Editing a nanobody against a Caulobacterales DUF2188 domain-containing protein

Target, a DUF2188 domain-containing protein from Caulobacterales: MPTYRAYRLDADREFRSGVWIDARNDLDAVQRAEELCDPATPFVEVRKADRVIDEVDCEEVAEEKPSVSRSGSRGVA

Starting nanobody, numbered sequentially rather than by an antibody scheme: QVQLQESGGGLVQAGGSLRLSCTTSGLTFSNRVLSWFRQAPGEEREFVGAINIRGPATDYADSVKGRFTISRDNAKNTFYLQMNSLKTEDTAVYYCAARNSLKGYRSNNADYWGQGTQVTVSS

Here is the predicted structure of the unmutated complex.
């Protein structure tokens, strides 16, 4: 299974943290990266090796109001 | 209102190429995936490929991978399906579709559908 890197970025698109994701292809990787969105993460960049694949704008994914839980974020390892 | 209109279908010989267009209107940030599906007579609609509406990430069915390519025109709100090395089994009505979620983008239950365009590949 191909491995991707998801980089959580701040509002200036500066690196904050990273996680590894396994995905079947580029679009599946974007779907899985979308699950990393949380109130403190405005963007998630998806890479395969050194190449940027795509980017998620978490504000566009989320409703205007946080609906349920902030505990959906992944911890910093 | 989201509207999708396919065009560019027709008759083509096996081994040939054809480019389909999906002209879109009314897309918002809520629309996440633009997909192509196809349906041959007597068969269920089959996933062909998909692209993130806001970016370049794509996925393709194994049966078309390497032969079909999805692209977009930034200025025209139009997505394309370039079909190369066509085979008789590619004969079908082709639909473009839009989904409000990346989840399940291969499923044939999209939120919006075009009317379809016929592609016929003769040997």
């Amino acid at each position: 299974m191909p491995t991707y890197r998801a980089y959580r970025l701040d509002a200036d698109r500066e690196f904050r943290s990273g996680v590894w994701i396994d995905a079947r292809n580029d679009l599946d990787a974007v779907q899985r990266a979308e699950e990393l969105c949380d109130p403190a993460t405005p963007f998630v960049e998806v890479r395969k090796a050194d190449r940027v694949i795509d980017e998620v704008d978490c504000e566009e994914v989320a409703e205007e109001k946080p609906s349920v839980s902030r505990s959906g974020s992944r911890g910093v390892a | 209102q989201v509207q999708l209109q396919e065009s560019g279908g027709g008759l083509v010989q096996a081994g040939g190429s054809l480019r389909l267009s999906c002209t879109t209107s009314g897309l918002t940030f809520s629309n996440r995936v633009l997909s192509w599906f196809r349906q041959a007579p007597g068969e269920e609609r089959e996933f062909v490929g998909a692209i993130n509406i806001r970016g370049p990430a794509t996925d393709y069915a194994d049966s078309v991978k390497g032969r079909f390519t999805i692209s977009r025109d930034n200025a025209k709100n139009t997505f394309y399906l370039q079909m190369n090395s066509l085979k008789t089994e590619d004969t079908a009505v082709y639909y473009c579709a839009a989904r409000n979620s990346l989840k399940g983008y291969r499923s044939n239950n999209a939120d919006y559908w075009g009317q379809g365009t016929q592609v016929t590949v003769s040997s």

All structures and the effects of all edits were predicted by computation, not measured.

With p.Phe29Arg, the binder was predicted to bind more strongly than the starting design. In CDR1, Phe29 had rested against target Glu60. Arginine kept that contact and formed salt bridges with target Asp57, Glu60 and Glu63, so a positive charge probably suited this acidic patch better than a neutral ring. The edit was carried forward.

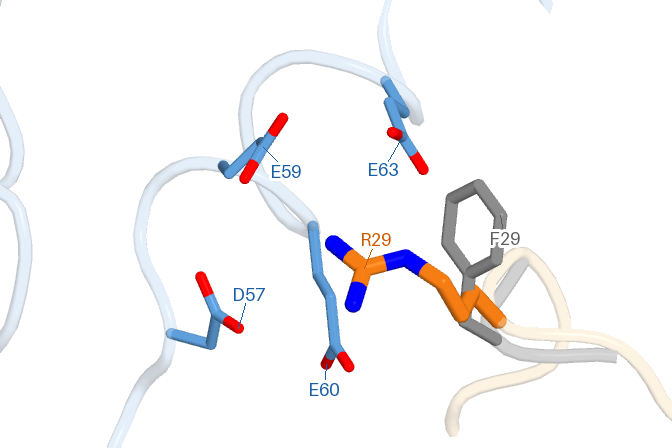
The p.Phe29Arg site (old side chain gray, new orange) with target Asp57, Glu59, Glu60 and Glu63 (blue), the old binder overlaid on the new pose. Here and below, any dashes link polar atoms that lie close in one sampled model; the text follows the consensus of the predictions, so the two can differ.

In silico, p.Asn100Ser + p.Gly104Asn lowered affinity relative to the best design so far, and the pair was dropped. In CDR3, residue 100 only grazed target Glu64 before and after, while Asn104 lacked glycine's faint contact with target Gln31. These small differences did not explain the decline.

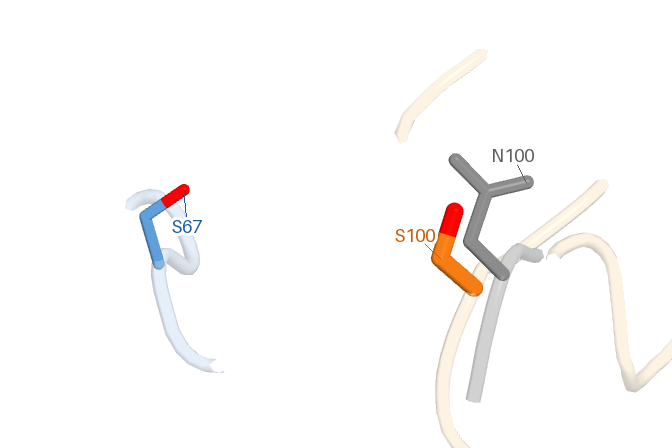
The p.Asn100Ser site with target Ser67.

When p.Asn108Trp + p.Asn109Thr was applied, predicted binding went down. Neither CDR3 position held a steady target contact in either form. Binder Arg32 stopped packing against target Glu64, which suggested an indirect effect. Neither edit was kept.

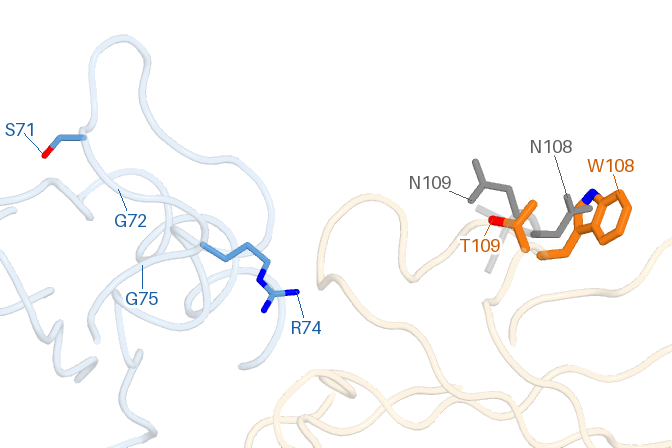
The p.Asn108Trp + p.Asn109Thr sites with target Ser71, Gly72, Arg74 and Gly75.

With p.Ser101Gly + p.Arg106His, the modelled complex seemed more loosely bound, and the variant was set aside. In CDR3, His106 removed a positive charge from beside target Arg24, but Gly101 gave up serine's hydrogen bond to target Glu64. Binder Arg29 also lost its bridge to target Glu60, and binder Leu102 its packing against target Leu27. The losses may have outweighed any relief from repulsion.

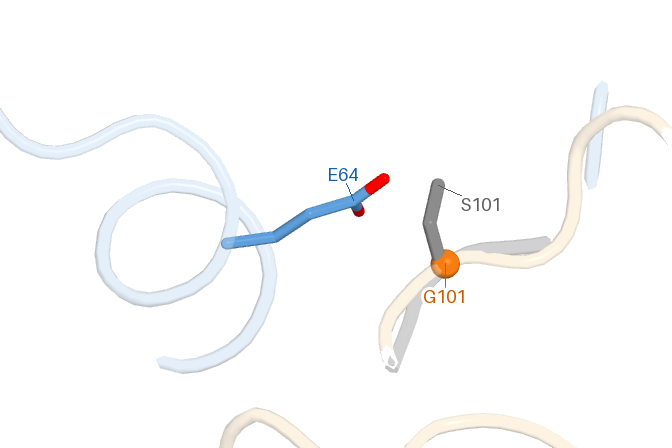
The p.Ser101Gly site with target Glu64.

The computed effect of p.Arg32Asp was a large reduction in binding. Arg32, in CDR1, had formed salt bridges with target Glu34, Glu60 and Glu64. Aspartate lost them and placed a negative charge near Glu34, probably turning attraction into repulsion. The arginine stayed.

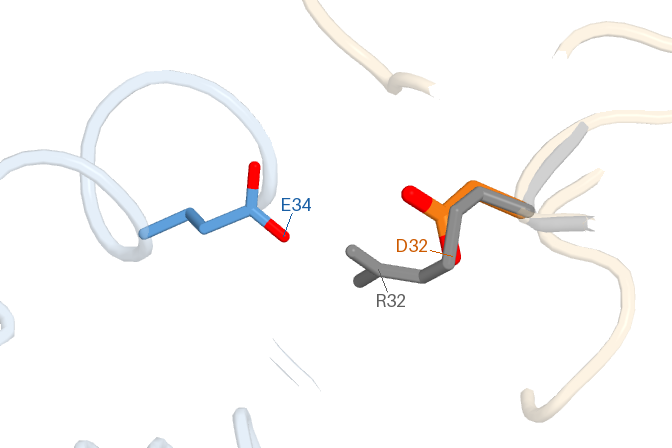
The p.Arg32Asp site with target Glu34, the old binder overlaid on the new pose.

Edited by p.Leu102Arg + p.Asn109Trp, the binder was predicted to bind far less strongly. In CDR3, Leu102 had lain against target Leu27, Val30, Gln31 and Glu34. Arginine left Leu27 and bridged to target Glu34 and Glu60, while binder Arg32 lost its bridges to target Glu34 and Glu64. Binder Trp109 gained contact with target Arg70. Lost hydrophobic packing and competition between the binder's arginines were plausible causes, though the edits were not separated. Both were dropped.

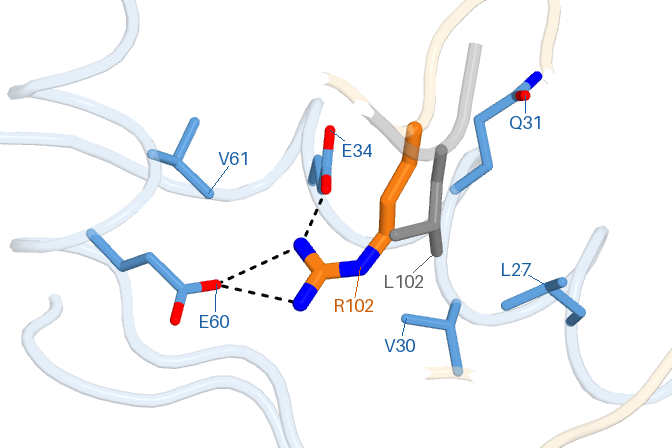
The p.Leu102Arg site with target Leu27, Val30, Gln31, Glu34 and Glu60.

In silico, p.Ala50Arg lowered affinity sharply and was discarded. Ala50, in CDR2, had just brushed target Leu27, and the variant could not be placed on the target with confidence. A long, charged side chain may have fitted poorly beside that leucine.

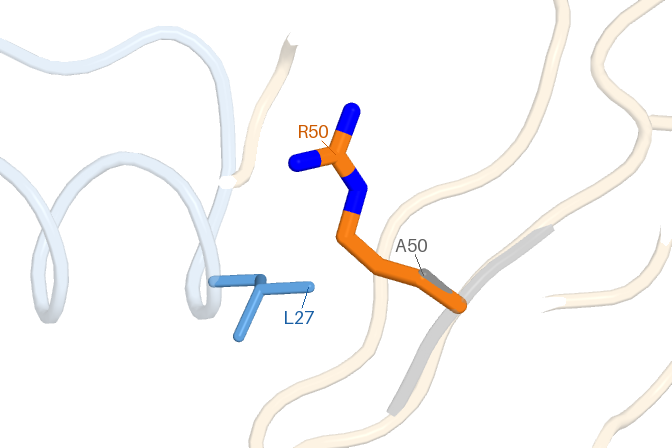
The p.Ala50Arg site with target Leu27, the variant overlaid on the earlier design's pose.

When p.Arg99Ser + p.Asn100Ser was applied, expected binding fell. These CDR3 residues had offered little direct contact, with only Asn100 skimming target Glu64. Although binder Lys103 now met target Gln31, binder Arg29 and Arg32 lost their bridges to target Asp57 and Glu64, respectively. The pair may have disturbed CDR1 indirectly, and it was not kept.

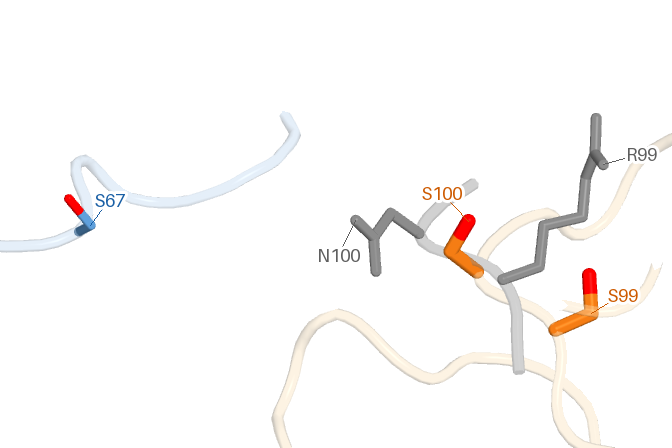
The p.Arg99Ser + p.Asn100Ser sites with target Ser67.

With p.Arg54Ile + p.Thr58Arg, the modelled complex seemed far more loosely bound. In CDR2, Arg54 had only glanced off target Asp54 and Glu60, while Thr58 had shared a backbone-to-backbone hydrogen bond with target Leu27. The variant's binding arrangement was too uncertain to show which edit mattered, and both were dropped.

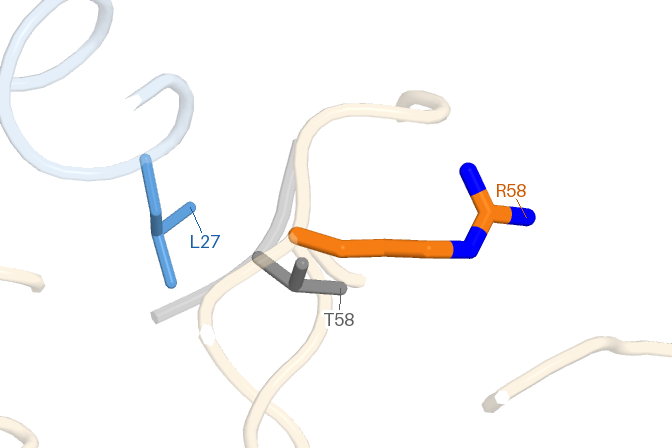
The p.Thr58Arg site with target Leu27.

The computed effect of p.Arg29Ile was weaker binding than in the best design so far. Isoleucine still packed against target Glu60, as phenylalanine had, but could not form the salt bridges to target Asp57, Glu60 and Glu63. This supported charge as the useful property at this CDR1 position, and Arg29 was retained.

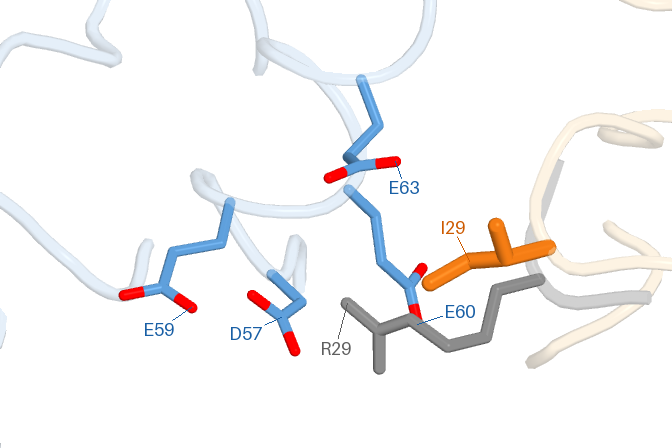
The p.Arg29Ile site with target Asp57, Glu59, Glu60 and Glu63.

Edited by p.Asn52Thr, the binder was predicted to bind much less strongly. Asn52, in CDR2, had hydrogen-bonded to target Asp54. The shorter, branched threonine leaned on target Leu27 instead, and binder Pro56 and Ala57 also lost their hold on Asp54, including Ala57's backbone hydrogen bond. Position 52 appeared to help anchor the loop to that aspartate. The edit was rejected.

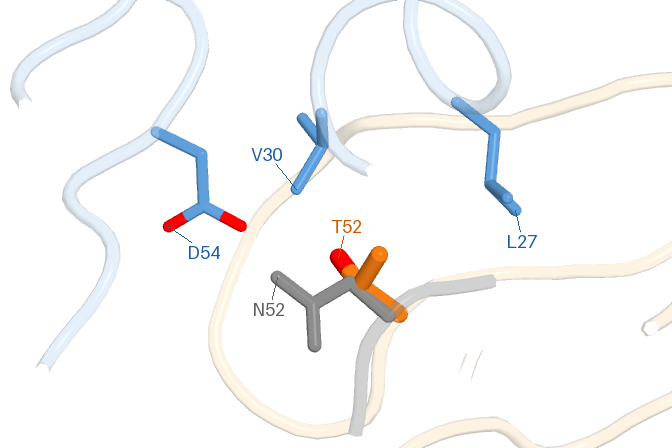
The p.Asn52Thr site with target Leu27, Val30 and Asp54.

In silico, p.Tyr105Phe lowered affinity and was not kept. Without its hydroxyl, the CDR3 ring still lay against target Leu27 and also met target Asp28. Elsewhere, binder Arg29 lost its bridge to target Glu60 and binder Ser101 its hydrogen bond to target Glu64. The cost may have been indirect, since the local contacts did not explain it.

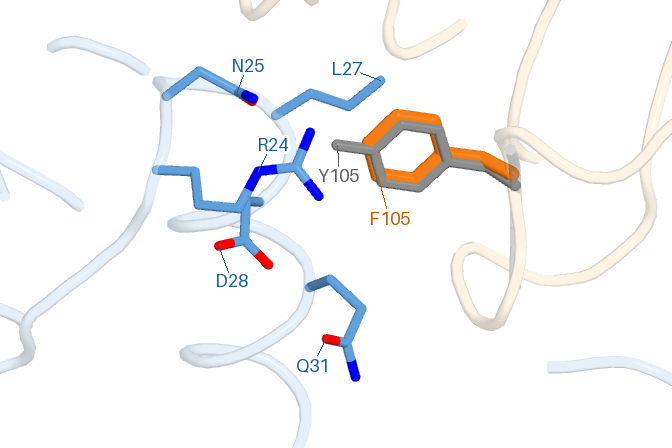
The p.Tyr105Phe site with target Arg24, Asn25, Leu27, Asp28 and Gln31.

When p.Gly104Ala was applied, predicted binding stayed about flat. Gly104, in CDR3, had scarcely reached target Gln31, and alanine made no lasting contact, so an added methyl group seemed tolerable here. The best design so far kept its glycine.

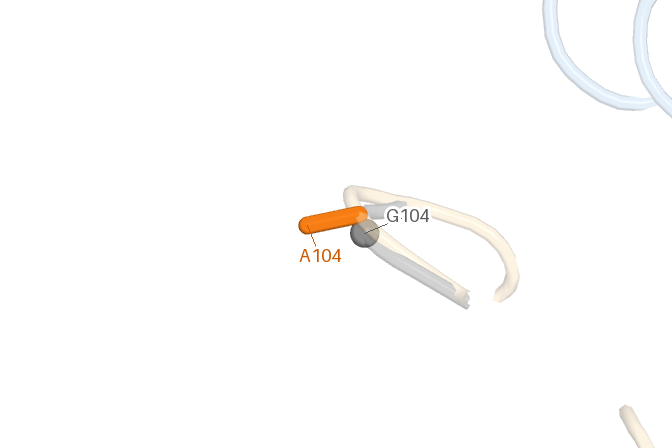
The p.Gly104Ala site, with no target residue near enough to draw.

With p.Pro56Tyr + p.Gly104Lys, the modelled complex seemed more loosely bound. In CDR2, Pro56 had packed against target Asp54, whereas tyrosine only skimmed target Asp26, Ile53 and Asp54. In CDR3, Lys104 found no steady partner. Binder Arg54 gained a bridge to target Asp54, but binder Arg29 and Arg32 lost theirs to target Asp57 and Glu64, respectively. Neither edit could be blamed alone, and the pair was dropped.

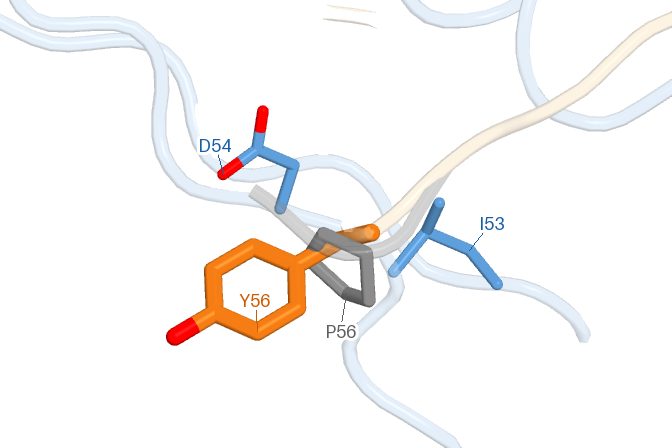
The p.Pro56Tyr site with target Ile53 and Asp54.

The computed effect of p.Asn52Lys was stronger binding than in the best design so far. In CDR2, lysine replaced asparagine's hydrogen bond to target Asp54 with a salt bridge, packed against target Val30 and Asp54, and hydrogen-bonded to the backbone of target Glu55. Its reach and charge probably suited this acidic strand, which threonine had failed to hold. The edit was carried forward alongside p.Phe29Arg.

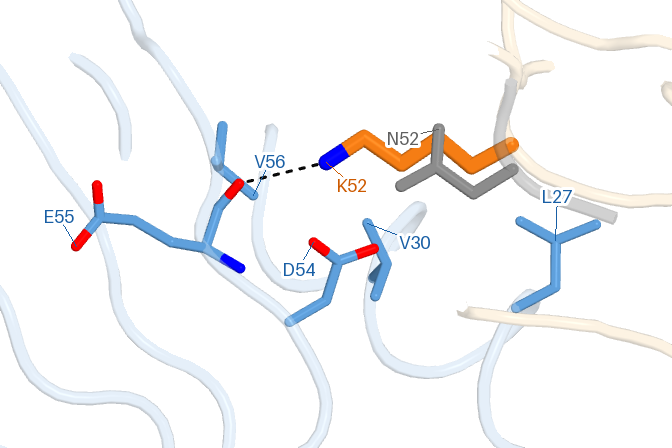
The p.Asn52Lys site with target Leu27, Val30, Asp54, Glu55 and Val56.

Edited by p.Lys103Ser, the binder was predicted to bind less strongly. Both side chains at this CDR3 position made only marginal contact with target Gln31, and binder Arg29 gained packing against target Glu60. The contacts did not account for the loss. Lys103 stayed.

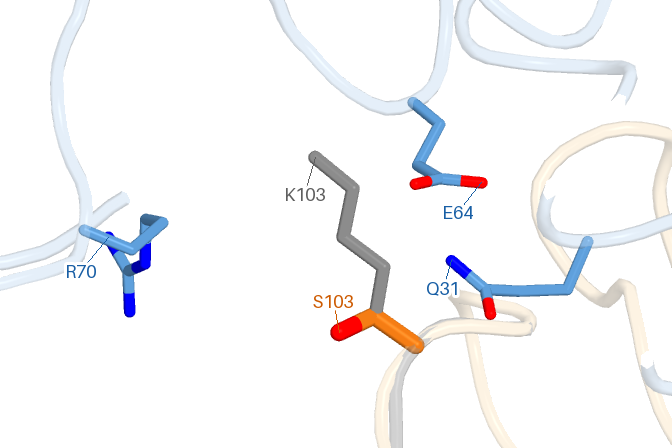
The p.Lys103Ser site with target Gln31, Glu64 and Arg70.

In silico, p.Arg106Asp left affinity about the same and was not adopted. In CDR3, Arg106 had sat near the like charge of target Arg24, and aspartate made a salt bridge there. Other contacts appeared, including binder Ser30 against target Lys65, but binder Arg29 lost its bridge to target Glu60. Gains and losses may have cancelled.

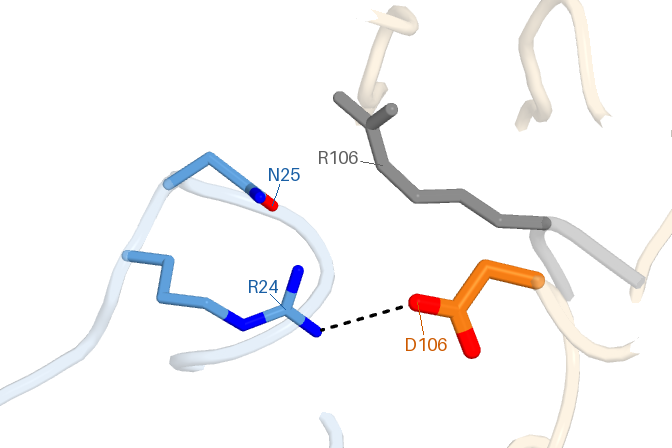
The p.Arg106Asp site with target Arg24 and Asn25.

When p.Arg32Asn + p.Tyr105Asp was applied, expected binding fell steeply. In CDR1, Asn32 kept none of arginine's bridges to target Glu34, Glu60 and Glu64. In CDR3, Asp105 lost tyrosine's packing against target Leu27 and its hydrogen bond to the backbone of target Asp28. The binder also shifted on the target. Either edit could have contributed, and both were discarded.

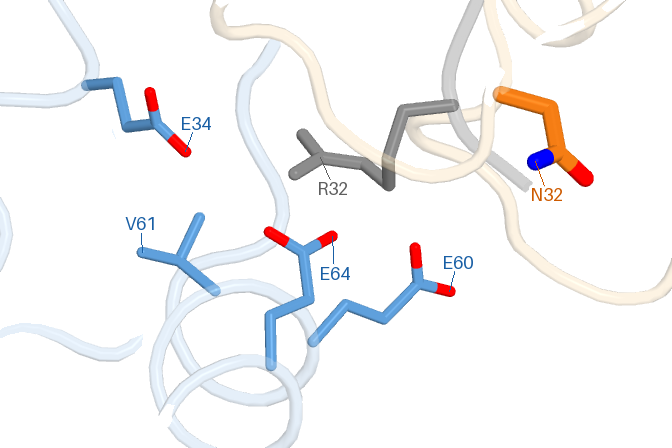
The p.Arg32Asn site with target Glu34, Glu60, Val61 and Glu64.

With p.Pro56Tyr + p.Tyr105His, the modelled complex seemed more tightly bound, and both edits were kept. In CDR2, Tyr56 made a backbone hydrogen bond to target Asp54, possibly because replacing proline freed an amide NH. In CDR3, His105 kept a ring against target Leu27 but lost the bond to target Asp28, and binder Arg106 no longer sat near target Arg24. Tyr56 had earlier appeared in a poorer variant, with a different partner edit and without binder Lys52, so context probably mattered. Neither edit could take sole credit.

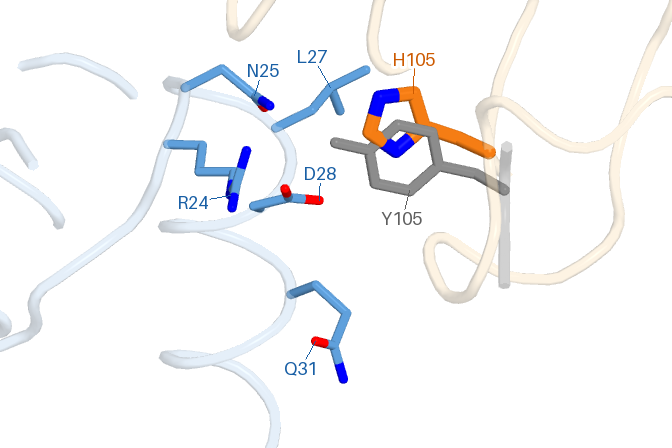
The p.Tyr105His site with target Arg24, Asn25, Leu27, Asp28 and Gln31.

The best design overall carried p.Phe29Arg + p.Asn52Lys + p.Pro56Tyr + p.Tyr105His. It was predicted to bind far better than the start, with a confidently modelled interface.

Final sequence: QVQLQESGGGLVQAGGSLRLSCTTSGLTRSNRVLSWFRQAPGEEREFVGAIKIRGYATDYADSVKGRFTISRDNAKNTFYLQMNSLKTEDTAVYYCAARNSLKGHRSNNADYWGQGTQVTVSS

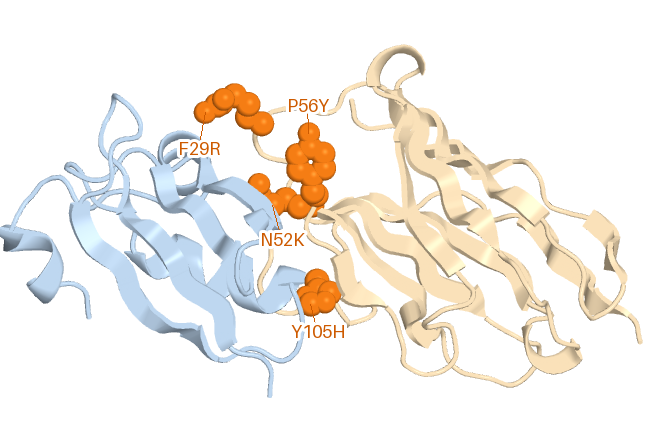
The whole final complex, with the target pale blue, the binder pale orange and side chains that differ from the start as orange spheres.

The predictions favored long, positive binder side chains facing the target's acidic residues: Arg29 for target Asp57, Glu60 and Glu63, Arg32 for target Glu34, Glu60 and Glu64, and Lys52 for target Asp54. Around target Leu27, they favored a small binder residue at 50, with Leu102 and a ring at 105, preferably one bearing a polar group. Backbone hydrogen bonds from binder Tyr56 and Ala57 to target Asp54, and from binder Thr58 to target Leu27, held CDR2 in place. Binder Asp59 and Ser101 added hydrogen bonds to target Asn25 and Glu64, respectively, and lysine was preferred to serine at 103.

The predictions disfavored removing the positive charge at binder positions 29 or 32, or losing the link from 52 to target Asp54. Added positive charge was no general remedy, as variants with arginine at 50, 58 or 102, all near target Leu27, fared much worse, though the last two carried another edit. Several CDR3 changes with little direct contact were also costly, so a new contact was best judged together with what it disturbed elsewhere.